Antibody Fv variants against a SiaC family protein

The target is a SiaC family regulatory phosphoprotein domain-containing protein from Gammaproteobacteria.

Target sequence: MDERLYIPATPDTPEVDFHFAQRHLSLRGESYPESAVHFYHDILQRTRAFLQGLKEDRVRVTIELKYFNSSSTKMLFNLVECLNQATADGNHILLEWLHDPEDDTLLEFGQELAEDFPDLDLRLIPTQSA

Starting Fv, numbered sequentially along each chain: VH: EVQLVQSGAEVKKPGESLKISCKGSGYTGIFLGYGWVRQMPGKGLEWMGMIDRFFGDTSYSEKFKVQVTISADKSISTAYLQWSSLKASDTAMYYCARLSLTHSGAIEYWGQGTLVTVSS VL: DIVMTQTPLSLSVTPGQPASISCRSSQSLVDEFGFNSLHWYLQKPGQSPQLLIYEASNRFSGVPDRFSGSGSGTDFTLKISRVEAEDVGVYYCMQFSVEHLTFGQGTKVEIK

Folding the sequences together gives this model.
């Protein structure tokens, strides 16, 4: 059983740092892979398996993306659906949605996710830029 | 009630430019973006491409990749389909489409269509 | 690119009789959650297309229960249990494989 799924960032894909044993999952960077299905397949499959094994647990998920293309949008939505299902199954999933305060696109997407998933503990967190 | 209202019919000559629009209203919930579908007279539906609503990422079917430009103005919920130089073979009905995130890209809402006639 | 093939291309049906339309994809349409990204549309004469079935088997809101979809992977079927005059038009299957979207050729359904 893998305690950690780590994929280093590339110019086209985010850093994936999913510490399953510690219940800390993070996704950071930009996402426009050549194949979103190929990049996200294992990530989504492992995350779904992890979440389905929880029993009244707490998980922190941090998403800090600066950009994502339309195929990544679907994959991110699928990830959030998994988090929502885990919440419905009796867990406390804290989703930290980080957004650049000078770029309202990420904020708007996070707001719409919160509207679609009202039971998910989704928190919109402005990043501190230098 | 989501509505997609397209700009009116166009009669153009070969070589002219054209930009048609699709304005969405009555928004409820998250969706992927706007797409365009061509239907030539008496023919079936052909996917042209789409623009996502968040960062404006575009994708085109190979057939249309260099023939049209898809764009959007997020502030007014409007997508556009644009030609720099029309051909008689561009005569067709053009539908805008709103793609669902929740239903695996299904097109839940269609515009009323914009008829483009290109003749000399 | 994924090719969608519909059969038959034309169908003449006696009112009240069943109809069945096949759609075959050149590649599996099953996504990472086991859902099929295959959708069915009806375009009635002079109208825009309308969604009938999403994800192979789910009726969209307001669609009568005489419409049903089935299939998985590469082979899909739309059935109309009892065809009515208002069902006349062209039926399309459509796939959405995240980065690519393709329609079938259409199946024209007429009342005999």
């Amino acid at each position: 059983m893998d305690e950690r799924l780590y994929i280093p960032a590339t110019p086209d894909t985010p850093e994936v740092d999913f510490h399953f044993a510690q219940r800390h999952l993070s996704l950071r960077g930009e996402s426009y892979p050549e194949s979103a299905v190929h990049f996200y397949h294992d990530i989504l499959q492992r995350t779904r398996a992890f979440l389905q094994g929880l029993k009244e647990d707490r998980v922190r998920v941090t998403i800090e993306l600066k950009y994502f293309n339309s195929s990544s949008t679907k994959m991110l939505f699928n990830l959030v659906e998994c988090l929502n299902q885990a919440t419905a199954d009796g867990n406390h999933i804290l989703l930290e949605w980080l957004h650049d305060p000078e770029d309202d696109t990420l904020l708007e997407f996070g707001q719409e996710l919160a509207e679609d998933f009202p039971d998910l503990d989704l928190r919109l967190i402005p990043t501190q830029s230098a | 009630e989501v509505q997609l209202v397209q700009s009116g019919a166009e009669v153009k000559k070969p070589g002219e430019s054209l930009k048609i629009s699709c304005k969405g209203s009555g928004y409820t919930g998250i969706f992927l973006g706007y797409g365009w579908v061509r239907q030539m007279p008496g023919k079936g539906l052909e996917w042209m491409g789409m623009i996502d609503r968040f960062f404006g990422d575009t994708s085109y079917s190979e057939k249309f990749k260099v023939q049209v430009t898809i764009s959007a103005d997020k502030s007014i919920s409007t997508a556009y389909l644009q030609w720099s130089s029309l051909k008689a073979s561009d005569t067709a009905m053009y539908y805008c489409a709103r793609l669902s995130l929740t239903h695996s890209g299904a097109i839940e809402y269609w515009g009323q269509g914009t008829l483009v006639t290109v003749s000399s | 690119d994924i090719v969608m093939t519909q059969t038959p291309l034309s169908l003449s049906v006696t009112p009240g009789q069943p109809a069945s339309i096949s759609c075959r994809s050149s590649q599996s349409l099953v996504d990472e959650f086991g859902f099929n990204s295959l959708h069915w549309y009806l375009q009635k004469p002079g109208q825009s297309p309308q969604l009938l079935i999403y994800e192979a088997s789910n009726r969209f809101s307001g669609v009568p229960d005489r419409f049903s979809g089935s299939g998985s992977g590469t082979d899909f079927t739309l059935k109309i249990s009892r065809v009515e005059a208002e069902d006349v038009g062209v039926y399309y299957c459509m796939q959405f494989s995240v980065e690519h979207l393709t329609f079938g050729q259409g199946t024209k359904v007429e009342i005999k």

All structures and binding outcomes described here are computed predictions, and none has been measured.

The first variant combines heavy-chain F54K with light-chain V98H, and the predicted verdict against the starting reference is strongly detrimental. In the reference, heavy-chain F54 rests against target T73 and F109, and light-chain V98 against target V37, S71 and M75. The variant cannot be placed reliably on the target. Putting polar side chains into two largely nonpolar contacts is a plausible cause, but the mutations cannot be judged separately here.

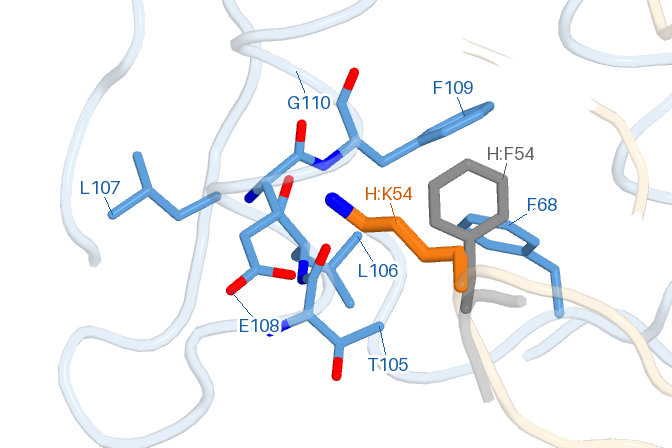
Heavy-chain F54K is laid onto the earlier design's pose, with the old side chain gray, the new one orange and target residues, including F68, T105 and F109, blue. Only one of the repeated predictions is pictured each time, with dashes for its possible hydrogen bonds; the discussion ignores those that don't recur across predictions.

The variant with heavy-chain G29M and L101V is predicted to be sharply affinity-lowering. Heavy-chain G29 only grazes target D116, whereas heavy-chain L101 lies against target T73, K74 and F77 and hydrogen-bonds through its backbone to that lysine. No dependable bound structure emerges. Valine may be too short to fill leucine's place, or replacing glycine may strain CDR-H1.

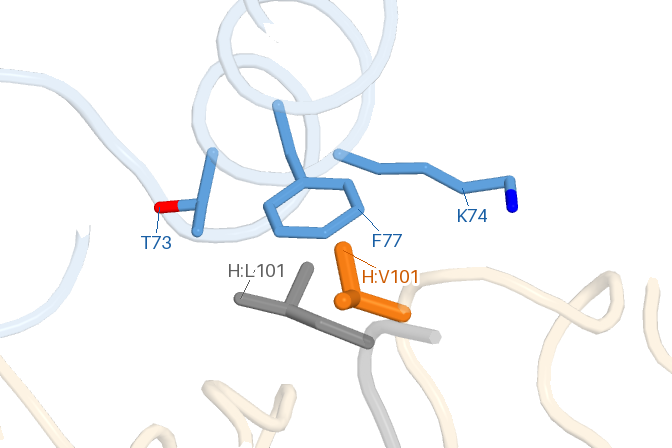
Heavy-chain L101V is shown with target T73, K74 and F77.

On this prediction, heavy-chain D52A with F55T would make binding weaker. In the reference, heavy-chain D52 touches target S70, and heavy-chain F55 spreads over target Y67, F68, T105 and L106. Both mutations shrink CDR-H2 side chains, but the variant's placement is uncertain, and this pair alone does not show which matters.

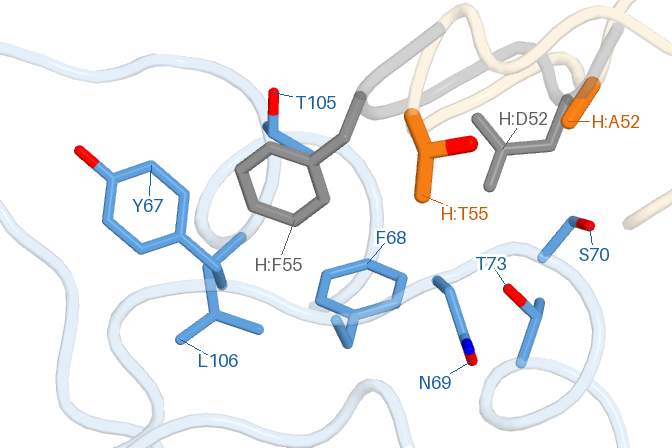
Heavy-chain F55T and D52A are shown with target residues including Y67, F68, S70 and T73.

The light-chain V98N variant is expected to bind the target much worse. Valine meets target V37, S71 and M75, and with asparagine there is no trustworthy model of the complex. The two side chains are similar in size, so the likely problem is burying an amide against a mostly hydrophobic patch. That reading also fits the earlier histidine.

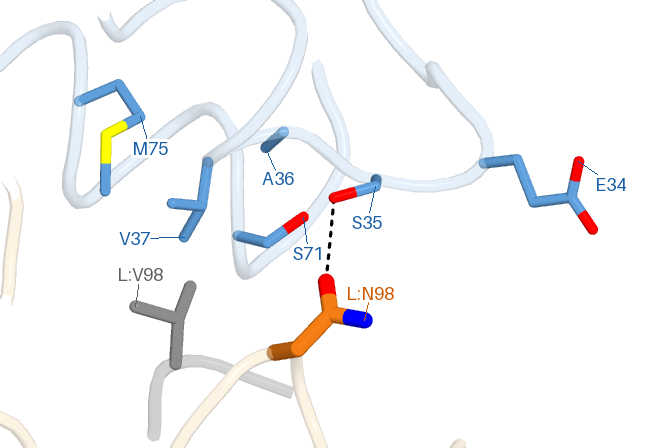
Light-chain V98N is shown with target residues including V37, S71 and M75.

For heavy-chain I30Y, the computed verdict is strongly detrimental. Isoleucine nestles among target F77, F109, E112, L113 and D116, a hydrophobic hollow with an acidic edge. The tyrosine variant has no well-defined binding mode, perhaps because its long, flat ring and hydroxyl cannot fit where a compact aliphatic group does.

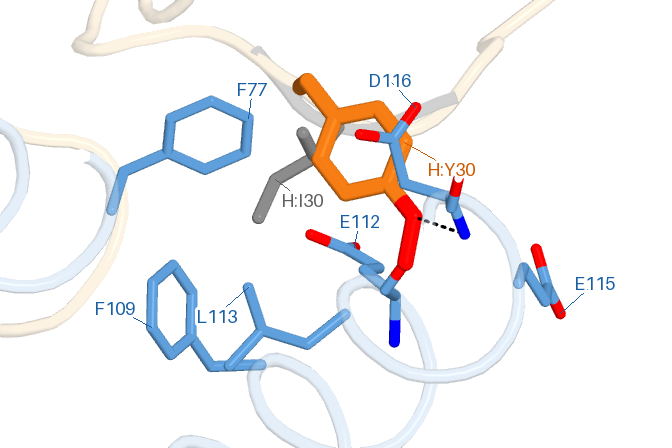
Heavy-chain I30Y is shown with target residues including F77, F109, L113 and D116.

Heavy-chain F55W is modelled as affinity-preserving, and the reference stays unchanged. Tryptophan covers the same target residues as phenylalanine: Y67, F68, T105 and L106. Nearby contacts shift, with heavy-chain D57 meeting target Y67 but losing its hydrogen bond to the target S70 backbone. The site appears to accept a larger ring without rewarding it.

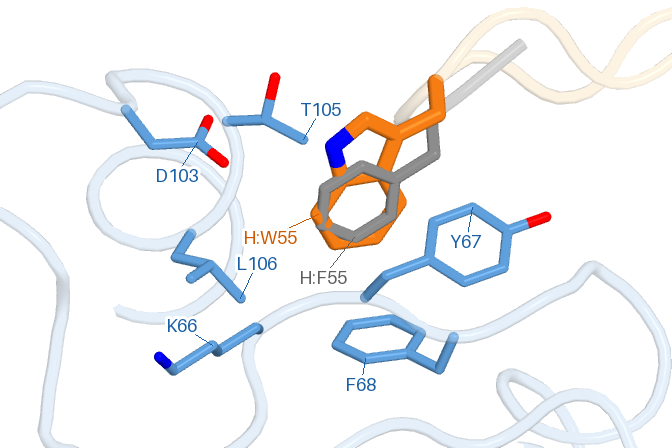
Heavy-chain F55W is shown with target residues including Y67, F68, T105 and L106.

Heavy-chain L32D with light-chain E32M would, on this prediction, leave binding about the same, and neither is kept. The heavy-chain aspartate only brushes target S70 and T73, where leucine sat firmly against the threonine. The light-chain methionine retains target L44 and M75 and adds V37 and H41, but lacks glutamate's hydrogen bond to target N78. Gains and losses may cancel, or both may be small.

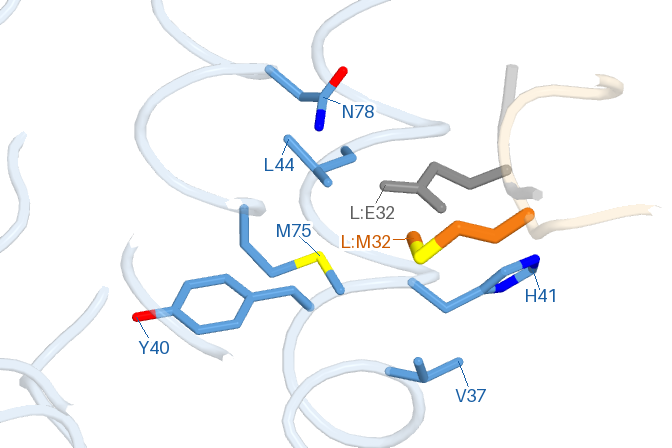
Light-chain E32M is shown with target residues including V37, H41, L44 and M75.

The variant with heavy-chain M50V and R53N is predicted to bind far worse. Heavy-chain M50 hardly reaches target S70, while heavy-chain R53 forms a salt bridge with target E112. The new contacts cannot be read with confidence. A short, neutral asparagine cannot supply that charge pair, which may explain the loss, though valine could also disturb the support beneath CDR-H2.

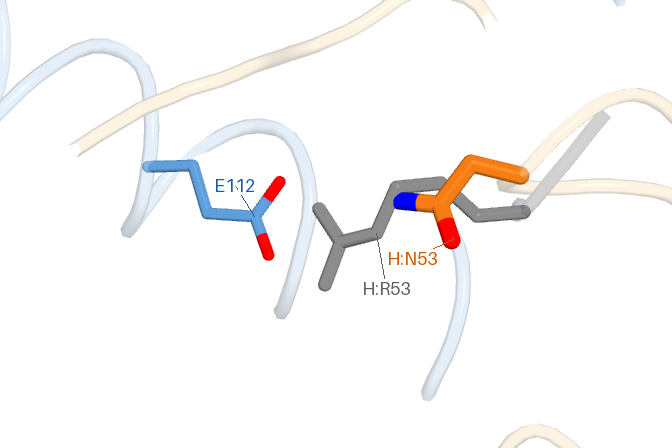
Heavy-chain R53N is shown with target E112.

For heavy-chain F55T alone, the predicted verdict is beneficial, and this variant becomes the reference. Threonine gives up target Y67, T105 and L106, keeps F68 and adds N69. Meanwhile heavy-chain D52 gains contact with target T73, heavy-chain F54 reaches target E108, and the light-chain F33 backbone hydrogen-bonds to target R48. A smaller residue may let its neighbours settle closer than either aromatic ring allows. The result also points to heavy-chain D52A as the liability in the earlier pair.

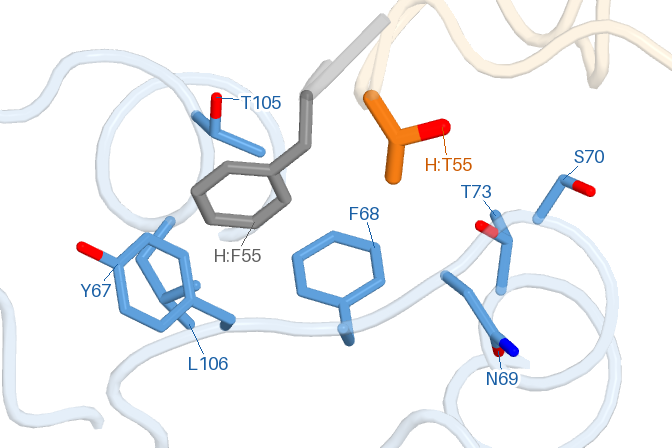
Heavy-chain F55T is shown with target residues including Y67, F68, N69 and T105.

Heavy-chain F54Y is computed to be severely affinity-lowering. In the current reference, phenylalanine lies against target E108, F109 and E112, and the tyrosine variant yields no reliable complex. The only addition is a hydroxyl, which suggests that the ring tip has little room or no suitable hydrogen-bond partner. A dislike of polar groups here would fit the earlier lysine too.

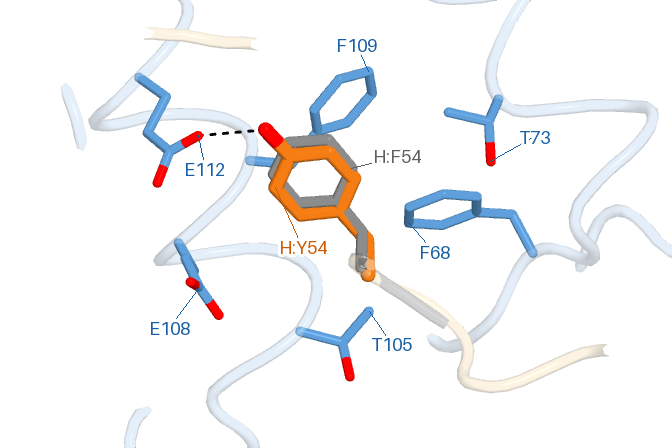
Heavy-chain F54Y is shown with target residues including T73, E108, F109 and E112.

On this prediction, light-chain E32S would make binding stronger, and it is carried forward. Glutamate touches target H41 and L44 in the current reference, and serine keeps both while adding a hydrogen bond to the histidine. Its short side chain seems to put a hydroxyl at a useful distance, something the earlier methionine could not offer.

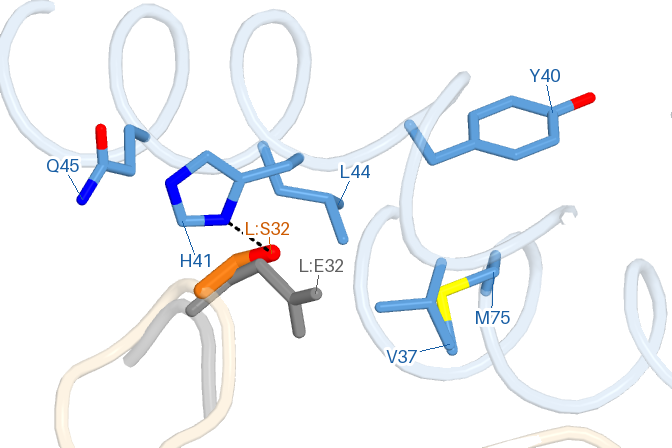
Light-chain E32S is shown with target residues including H41, L44 and Q45.

The heavy-chain T102K variant is expected to bind better and becomes the reference. Lysine preserves threonine's contact with target F77 and adds a salt bridge to target D116. It probably suits the spot because its hydrocarbon stem can lie along the ring while its amine reaches the acid. Backbone hydrogen bonds also shift: target K74 pairs with heavy-chain L101 in place of light-chain F96, and light-chain S32 gains one to target Q45.

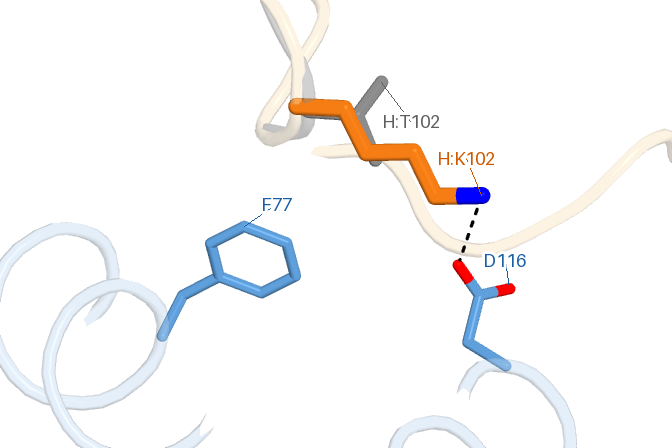
Heavy-chain T102K is shown with target F77 and D116.

For heavy-chain I30H with light-chain F33I, the modelled verdict is strongly detrimental. Histidine touches and hydrogen-bonds to target D116 but loses isoleucine's contacts with target F77, F109, E112 and L113. The light-chain change is milder, giving up packing against target R48 while keeping the backbone hydrogen bond to it and the contacts with target L44, N78 and C82. Emptying the hollow around heavy-chain position 30 seems the likelier cause, given the tyrosine result, although neither mutation is isolated.

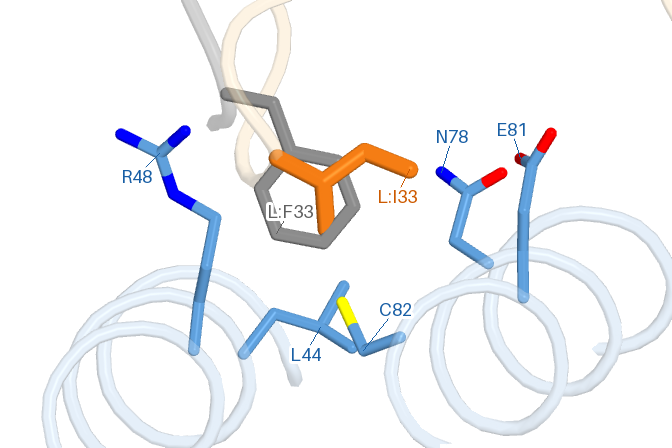
Light-chain F33I is shown with target L44, R48, N78, E81 and C82.

Heavy-chain D52M is predicted to be sharply affinity-lowering. Methionine still touches target S70 but loses aspartate's hydrogen bond to target T73, and light-chain E99 no longer rests against target S71. Together with the alanine variant, this suggests that the position needs a short polar side chain facing these hydroxyl-bearing residues.

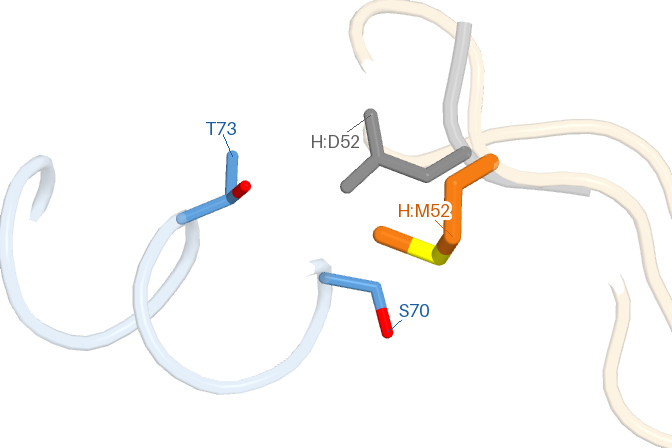
Heavy-chain D52M is shown with target S70 and T73.

Heavy-chain R53K with light-chain F33L would make binding stronger on this prediction, and both are kept. Lysine maintains the salt bridge to target E112. Leucine, like phenylalanine, meets target L44, R48, N78 and C82 and hydrogen-bonds through its backbone to that arginine. Elsewhere, heavy-chain D52 and F54 gain packing against target T73 and light-chain V98 against target M75, while light-chain S32 loses its bond to target Q45. The mutated residues' own contacts do not explain the gain, which may reflect a better overall fit and cannot be assigned to either alone.

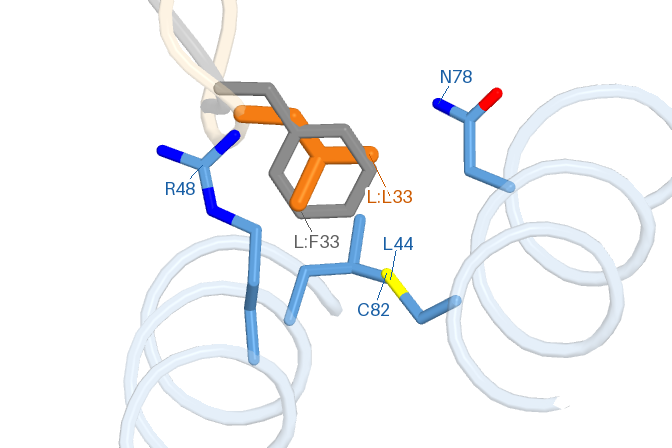
Light-chain F33L is shown with target L44, R48, N78 and C82.

The best design overall carries heavy-chain R53K, F55T and T102K with light-chain E32S and F33L. It is predicted to bind far better than the start, and its interface is modelled with confidence.

Final Fv: VH: EVQLVQSGAEVKKPGESLKISCKGSGYTGIFLGYGWVRQMPGKGLEWMGMIDKFTGDTSYSEKFKVQVTISADKSISTAYLQWSSLKASDTAMYYCARLSLKHSGAIEYWGQGTLVTVSS VL: DIVMTQTPLSLSVTPGQPASISCRSSQSLVDSLGFNSLHWYLQKPGQSPQLLIYEASNRFSGVPDRFSGSGSGTDFTLKISRVEAEDVGVYYCMQFSVEHLTFGQGTKVEIK

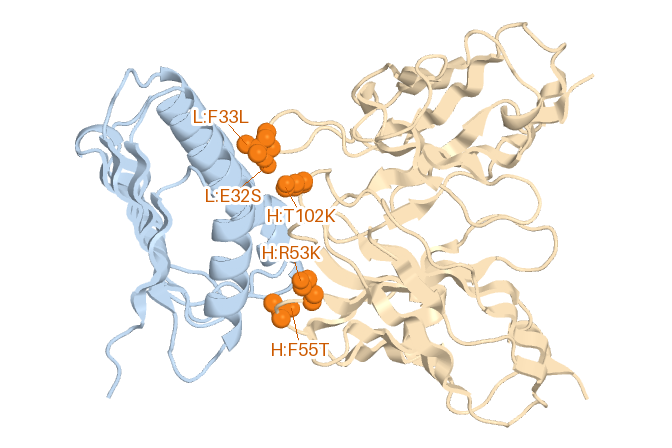
The whole final complex is shown with the target pale blue, the binder pale orange and the side chains that differ from the start as orange spheres.

The predictions favor a binder built around closely fitted hydrophobic residues. These are heavy-chain I30 among target F77, F109 and L113, heavy-chain F54 against target T73 and F109, and light-chain V98 against target V37 and M75. Leucine also appears to suit heavy-chain position 101, by target K74 and F77, and light-chain position 33, by target L44 and C82, though that evidence comes from paired mutations.

Around these, the predictions favor positive charges at heavy-chain positions 53 and 102, facing target E112 and D116. They also favor short polar residues: heavy-chain D52 bonding to target T73, light-chain S32 bonding to target H41, and heavy-chain T55 beside target F68 and N69, where aromatic bulk is unnecessary. The changes to avoid are polar groups at heavy-chain position 54 or light-chain position 98, polar rings at heavy-chain position 30, nonpolar replacements for heavy-chain D52 and, probably, loss of the charge at heavy-chain position 53.